Scientist: The target is dTDP-4-dehydrorhamnose 3,5-epimerase: MQNFPEFKKGKIHDVAVRPLTKFLDERGWLAELFRSDETDAATMPAMAYLSMTQPGVARGPHEHVDQTDWFCFIGPSNFKVYLWDARPTSATFGVKQTIYAGIDAPLAMIVPPGVVHAYKNVGGENGIVFNAPNRLYAGEGKKSPVDEIRHEEVEGSPFTLD

The starting minibinder is: NDDEGVLRTMFLVIEDPDTDDDDVFDATYIRRGDTLTVTLPDGRVVQVRLTPDGAEVEYEGRTLPATVLRNR

Structure prediction before any mutation:
């Protein structure tokens, strides 16, 4: 049984935070979310999905045993992202990190297995989050158990947002 | 920076050093040098000083750490 007496604020090892660049023209903008020639084979996305989250609502805290997430925050809205390093062998085990990301701070975040994560829409409008994990949801043909540990469903969870 | 004196939008985070419960605002600002004069949604005006390590805000009688997001 893991024992987390209290998380310390800091920066979590092996969580990559990358700016998303908007290429502007007279019609608006576009942004690359990832490229295969800029992505390690171990983290290469296998699928992608979008989620919408209403103002003031949070998703997570979640973690994965084998999956790496590739979250992109580029709007609408802004999110407060919460990360907890629950990897017992990590140099930053027991560290909590918060990051603001969204329309005012376009970012990609590559979150490895064992880093617990949540995000809350802290803006005034519905927010969109993109995720491109390196594993298929429920495996090939959706025939496998889902690799997701849902800490928000656990009484007494040490992973508190605020 | 050529945005001196130009009205712009931002997302302001005012950090509470004692809790994780930050105050956040969709706001407007005018920059003069390293100072942002920020108008909050309720009409209050606060002064934010940009520093090498981030930002500070004079808020409710205190000098508090701030995060300034203006990268639309």
């Amino acid at each position: 049984m893991q024992n987390f007496p209290e998380f310390k604020k800091g920066k979590i090892h092996d969580v990559a935070v990358r700016p998303l660049t908007k290429f502007l023209d007279e019609r608006g903008w576009l942004a690359e979310l990832f490229r295969s020639d800029e992505t390690d084979a171990a983290t290469m996305p296998a699928m992608a999905y979008l989620s919408m989250t209403q103002p003031g609502v949070a998703r997570g805290p979640h973690e994965h045993v084998d999956q790496t997430d590739w979250f992109c925050f580029i709007g609408p809205s802004n999110f407060k992202v919460y990360l907890w390093d629950a990897r017992p062998t990590s140099a930053t085990f027991g560290v909590k990190q918060t990051i603001y990301a969204g329309i005012d701070a376009p970012l990609a975040m590559i979150v490895p297995p064992g880093v617990v994560h949540a995000y809350k829409n802290v803006g005034g409008e519905n927010g969109i989050v993109f995720n491109a994990p390196n594993r298929l949801y429920a495996g090939e043909g959706k025939k496998s158990p889902v690799d997701e540990i849902r800490h928000e469903e656990v009484e007494g969870s040490p992973f508190t947002l605020d | 920076n050529d945005d001196e004196g130009v009205l712009r939008t931002m997302f302001l985070v005012i950090e509470d050093p004692d809790t994780d419960d930050d105050d956040v605002f969709d706001a407007t600002y005018i920059r003069r040098g390293d100072t942002l004069t920020v108008t909050l949604p309720d009409g209050r005006v606060v002064q934010v000083r940009l520093t090498p390590d981030g930002a500070e805000v004079e808020y409710e009688g205190r000098t508090l750490p701030a995060t300034v997001l203006r990268n639309r």

Colleague: Every structure and binding effect here is a computed prediction, not a measurement.

Scientist: Would swapping the starting binder for the D20W, D26N, L69F mutant improve predicted binding?

Colleague: Yes, a predicted improvement. W20 gives up aspartate's salt bridges to target K9 and K96 but lies against both, plus T98 and D162, keeping its backbone hydrogen bond to K80. Lysine's long hydrocarbon stem suits an aromatic ring. N26 removes a negative charge near target D104, and F69 adds target Y100 to its contacts with D104 and A105. Any of these could contribute, and all carry forward.

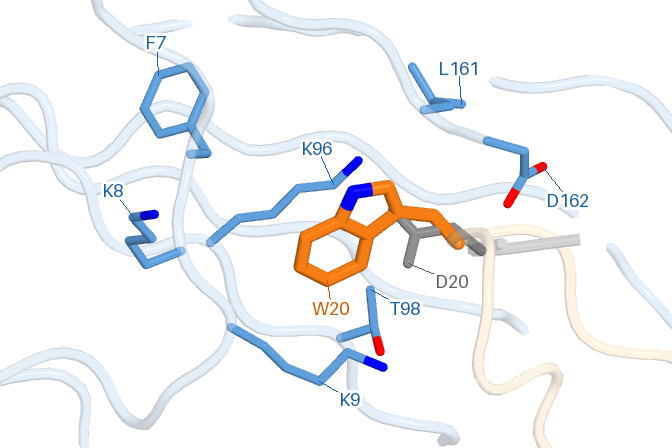
D20W near target K9, K96 and T98, with the old side chain gray, the new orange and target residues blue. Only one of the repeated predictions is pictured each time, with dashes for its possible hydrogen bonds; some don't hold up in repeat predictions, and the text doesn't count them.

Scientist: Are F11W, F69L and R72E together expected to weaken or strengthen the grip?

Colleague: Weaken it greatly, with no reliable pose predicted. Binder F11 sits against target N78, Y100, D104 and V122, where tryptophan may be too bulky. F69L removes a ring from Y100, and R72E replaces a salt bridge to target D104 with likely repulsion.

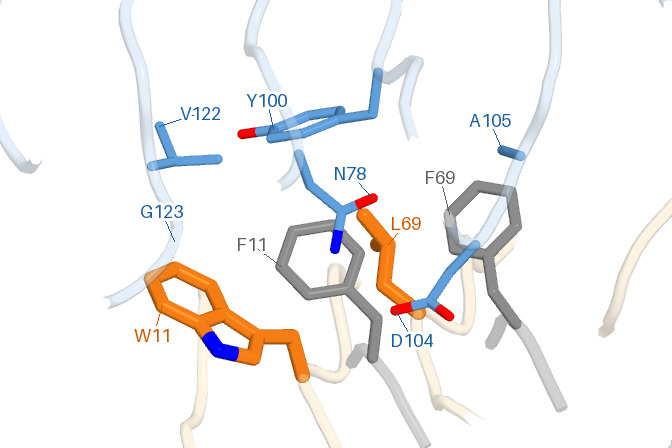
F11W and F69L near target N78, Y100 and D104.

Scientist: Should F11Y, V13A and F69L go into affinity maturation?

Colleague: No, they seem to undermine predicted binding severely, and the placement becomes uncertain. Binder positions 11, 13 and 69 all touch target Y100. Shrinking two and adding a hydroxyl to the other may spoil that fit.

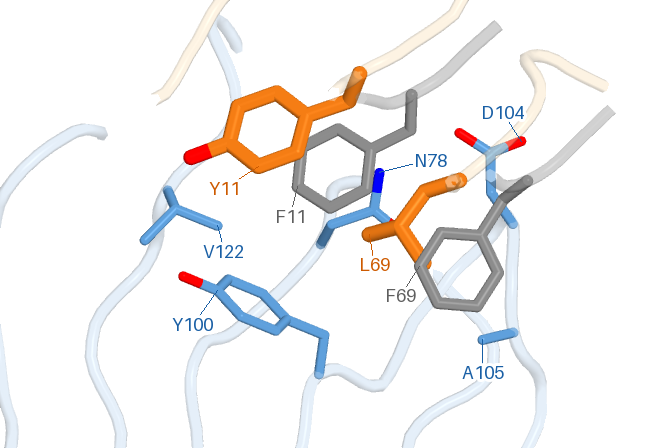
F11Y and F69L around target Y100.

Scientist: Is modelled binding impaired by V13L, D16N and D21N?

Colleague: Yes, badly, leaving no trustworthy pose. Binder D16 only grazes target K9, and neutralizing D21 should ease repulsion from target D162. Leucine might crowd target Y100, but the contacts don't settle the cause.

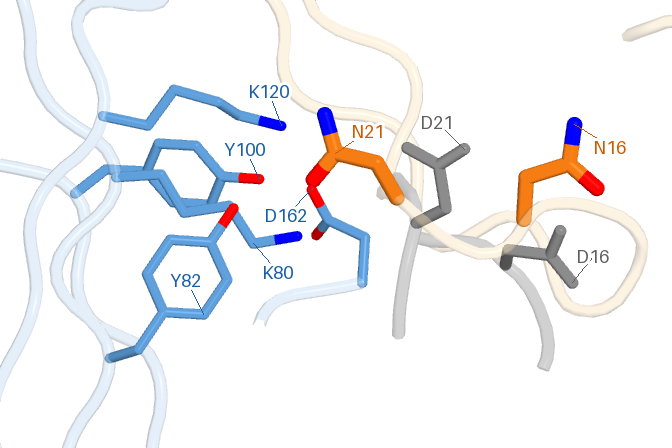
D21N and D16N overlaid on the earlier pose, with target K80 and D162.

Scientist: Would F11V alone improve on the best design so far?

Colleague: No, a large predicted setback, with no dependable pose. Valine, short and branched near the backbone, probably cannot fill phenylalanine's space against target N78 and Y100.

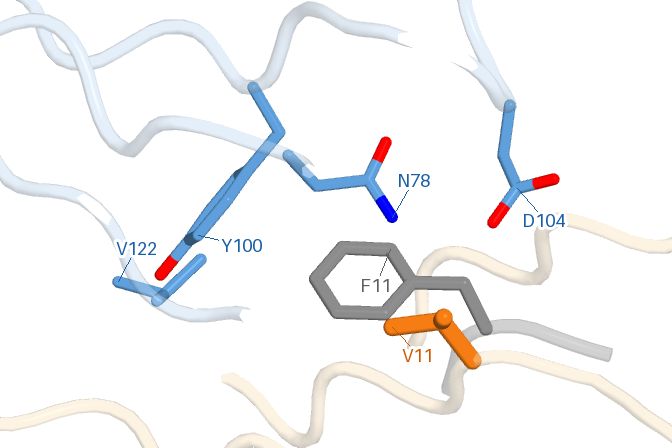
F11V near target N78, Y100 and V122.

Scientist: What do F11L, V24I and F69Y do to the predicted grip?

Colleague: They strengthen it. L11 keeps target N78 and Y100, though it loses D104 and V122. The longer I24 now reaches V122 as well as Y100, and Y69 keeps phenylalanine's partners. Binder N26 gains hydrogen bonds to target N78 and the V122 backbone, and binder N71 bonds backbone to backbone with target D104. The surfaces may fit better overall, though no single mutation can be credited. This becomes the best design so far.

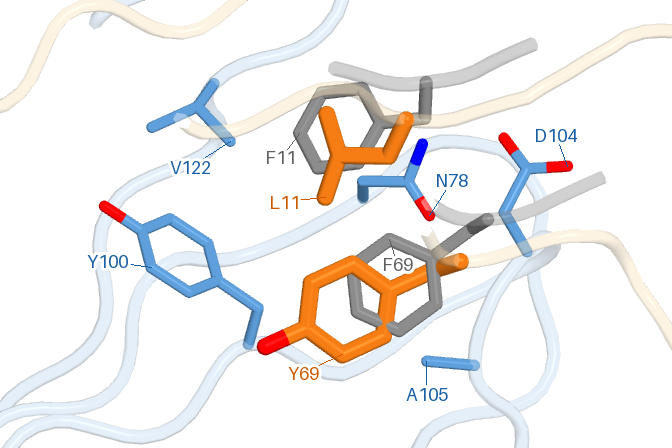
F11L and F69Y near target N78, Y100 and A105.

Scientist: Does D22N belong in the maturation round?

Colleague: No, predicted binding falls sharply and the pose becomes unreliable. Binder D22 forms a salt bridge with target K80 and a hydrogen bond with Y100. Asparagine is similar in size but neutral, so the charge probably matters.

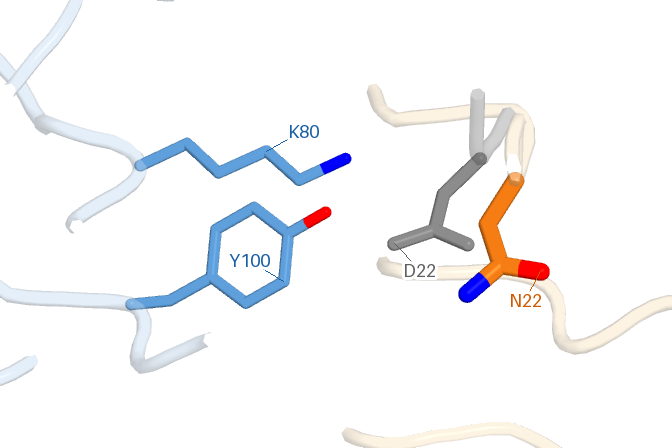
D22N overlaid on the earlier pose, with target K80 and Y100.

Scientist: Do M10Q, V13D and W20Y impair predicted binding?

Colleague: Yes, severely, with no convincing placement. Binder M10 only brushes target D104. V13D puts charge into a nonpolar contact with target Y100, and tyrosine may cover less of the lysine-rich patch than W20.

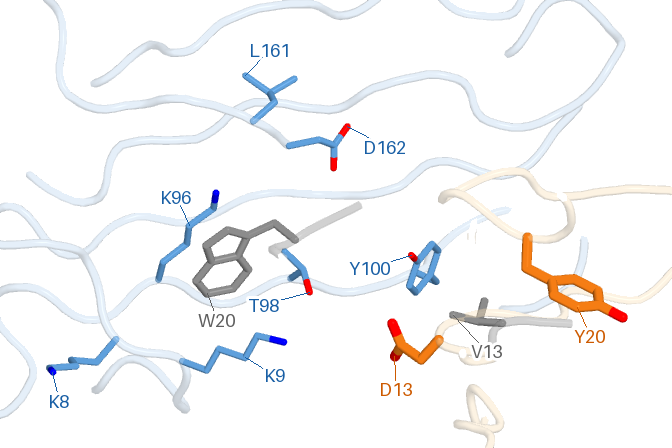
W20Y and V13D overlaid on the earlier pose, with target K9, K96 and Y100.

Scientist: Would the L11Q, T19Y, D22N mutant be a better hit?

Colleague: No, it is predicted to be far worse, without a settled pose. D22N could explain that alone. That obscures the effects of polar Q11 beside target Y100 and of enlarging binder T19, which skims target K9.

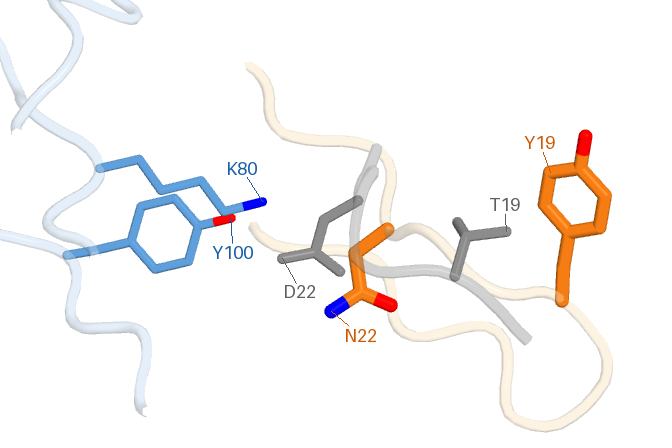
D22N and T19Y overlaid on the earlier pose, with target K80 and Y100.

Scientist: Do V13I, W20D and Y29F tighten or loosen the modelled grip?

Colleague: They loosen it greatly, and no clear pose emerges. W20D removes the broad ring contact, while I13 adds bulk at target Y100. Binder Y29 has no consistent target contact. The starting design has a pose with D20, so that mutation may not explain everything.

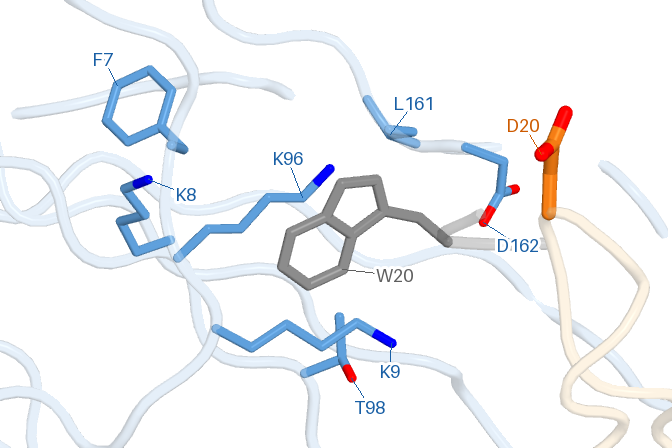
W20D overlaid on the earlier pose, with target K9, K96 and T98.

Scientist: Should L11V, V13A and D22E be taken into maturation?

Colleague: No, predicted binding suffers heavily and the pose is in doubt. V11 and A13 offer target Y100 less surface. E22 keeps the charge, but its length may misalign the bonds to target K80 and Y100.

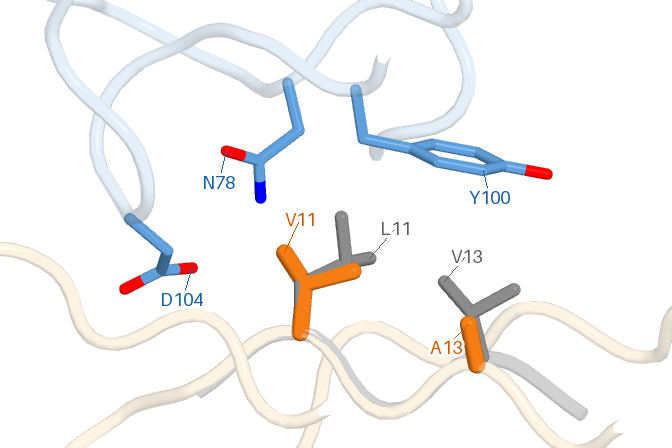
L11V and V13A overlaid on the earlier pose, with target N78 and Y100.

Scientist: Is computed binding impaired by V13I, W20D and I24A?

Colleague: Yes, greatly, with no credible pose. The first two repeat earlier mutations, and alanine probably cannot span target Y100 and V122 as binder I24 does.

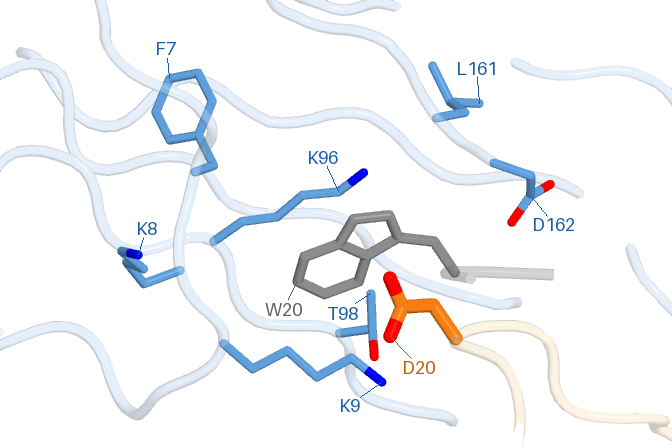
W20D overlaid on the earlier pose, with target K8, K9 and K96.

Scientist: Would switching to M10P improve the prediction?

Colleague: No, a major predicted setback, leaving the placement unresolved. Binder M10 hardly meets target D104, so lost contact explains little. Proline lacks a backbone NH and may distort the strand carrying binder L11 and V13.

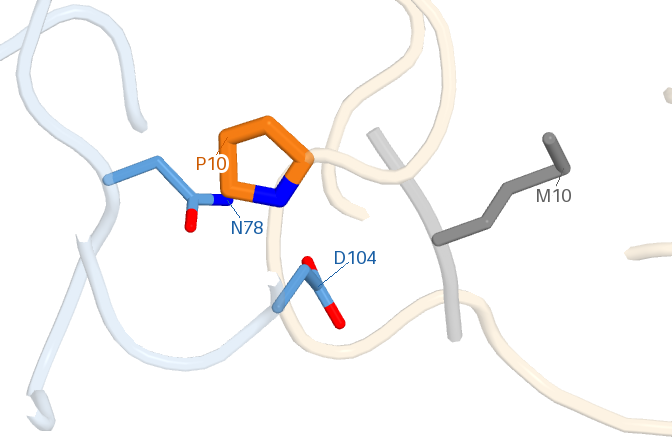
M10P overlaid on the earlier pose, with target N78 and D104.

Scientist: Do W20Q, I24F and N71M weaken or strengthen the expected grip?

Colleague: They weaken it sharply in the prediction, with no firm pose. Q20 lacks the ring, and F24 may crowd target Y100 and V122. Binder N71 bonds to target D104 through its backbone, which methionine could in principle preserve.

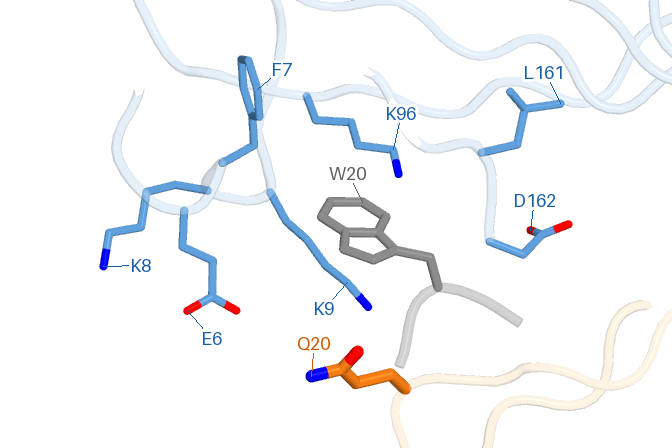
W20Q overlaid on the earlier pose, with target K9, K96 and D162.

Scientist: Are W20F, D22H and Y69W candidates for maturation?

Colleague: No, they greatly undermine predicted binding and yield no reliable pose. H22 removes the negative charge facing target K80, a likely cause given D22N. The smaller ring at 20 and the larger one against target Y100 and A105 can't be judged separately.

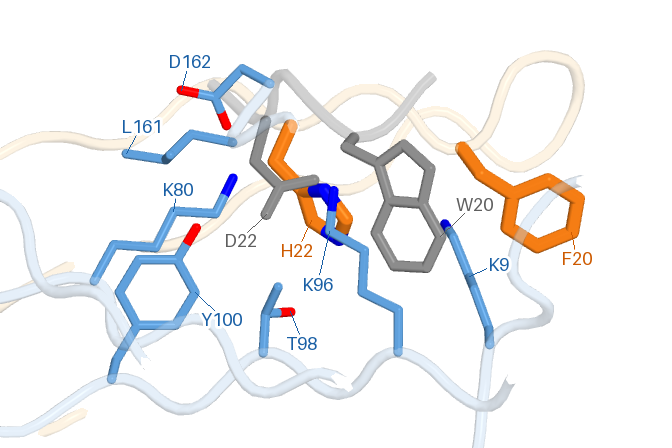
W20F and D22H overlaid on the earlier pose, with target K80, K96 and Y100.

Scientist: Does T9H impair predicted binding?

Colleague: Not at all; predicted binding is enhanced, and H9 carries forward. Binder T9 hydrogen-bonds to target D104, whereas histidine only brushes it, so the contacts don't explain the gain.

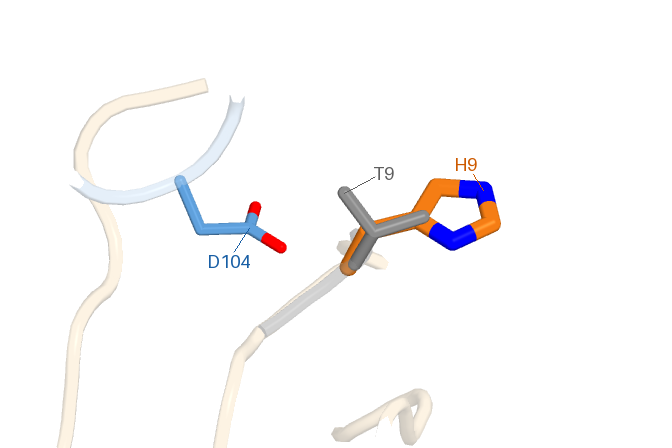
T9H beside target D104.

Scientist: Would the M10A, W20D, I24A mutant improve on the best design so far?

Colleague: No, a predicted setback, though it keeps a pose. A10 still grazes target D104. D20 merely skims target K9, losing the ring's contacts and the backbone bond to K80, while A24 keeps target Y100 but loses V122. The reduced contact probably explains the drop. The earlier mutant with W20D and I24A loses its pose, which casts suspicion on its V13I, although positions 9 and 10 differ too.

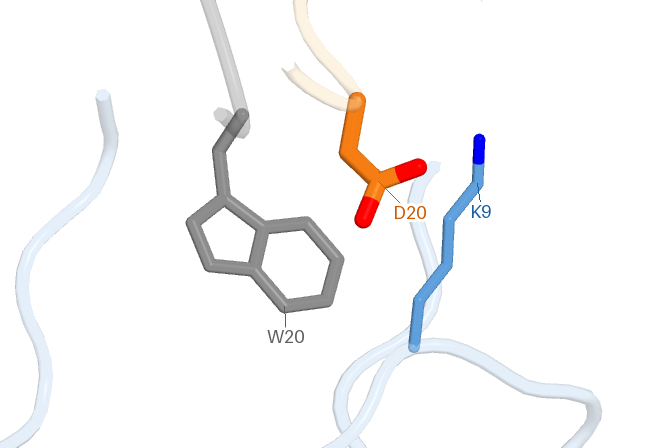
W20D near target K9, with the old binder overlaid on the new pose.

Scientist: Which design is best overall?

Colleague: The one carrying T9H, F11L, D20W, V24I, D26N and L69Y. It is predicted to bind far better than the start, with a confident interface. Its sequence is: NDDEGVLRHMLLVIEDPDTWDDDIFNATYIRRGDTLTVTLPDGRVVQVRLTPDGAEVEYEGRTLPATVYRNR

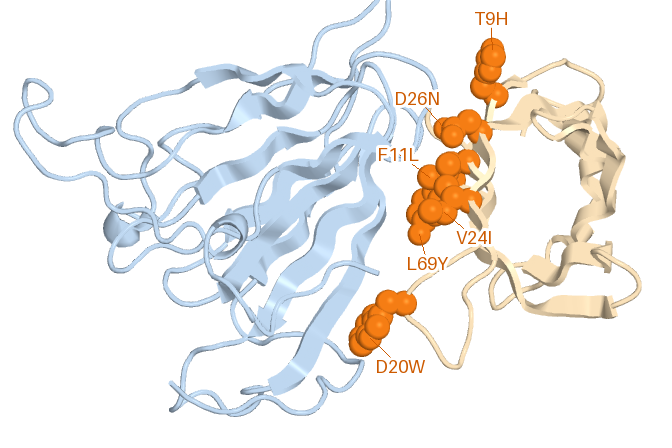
The final complex, target pale blue and binder pale orange, with changed side chains as orange spheres.

Scientist: What does this target want from a binder?

Colleague: The predictions favor nonpolar contact around target Y100, from binder L11, V13, I24 and Y69. They favor tryptophan at 20 against target K8, K9, K96 and T98, and aspartate at 22 for target K80 and Y100. Neutral N26 bonds to target N78 and V122, while binder R72 and the N71 backbone hold target D104. Histidine beats threonine at 9, for unclear reasons.

The clearest things to avoid, each predicted to hurt on its own, are proline at 10, valine at 11 and asparagine at 22. Replacing V13 or W20 also fares poorly, though only ever alongside other mutations.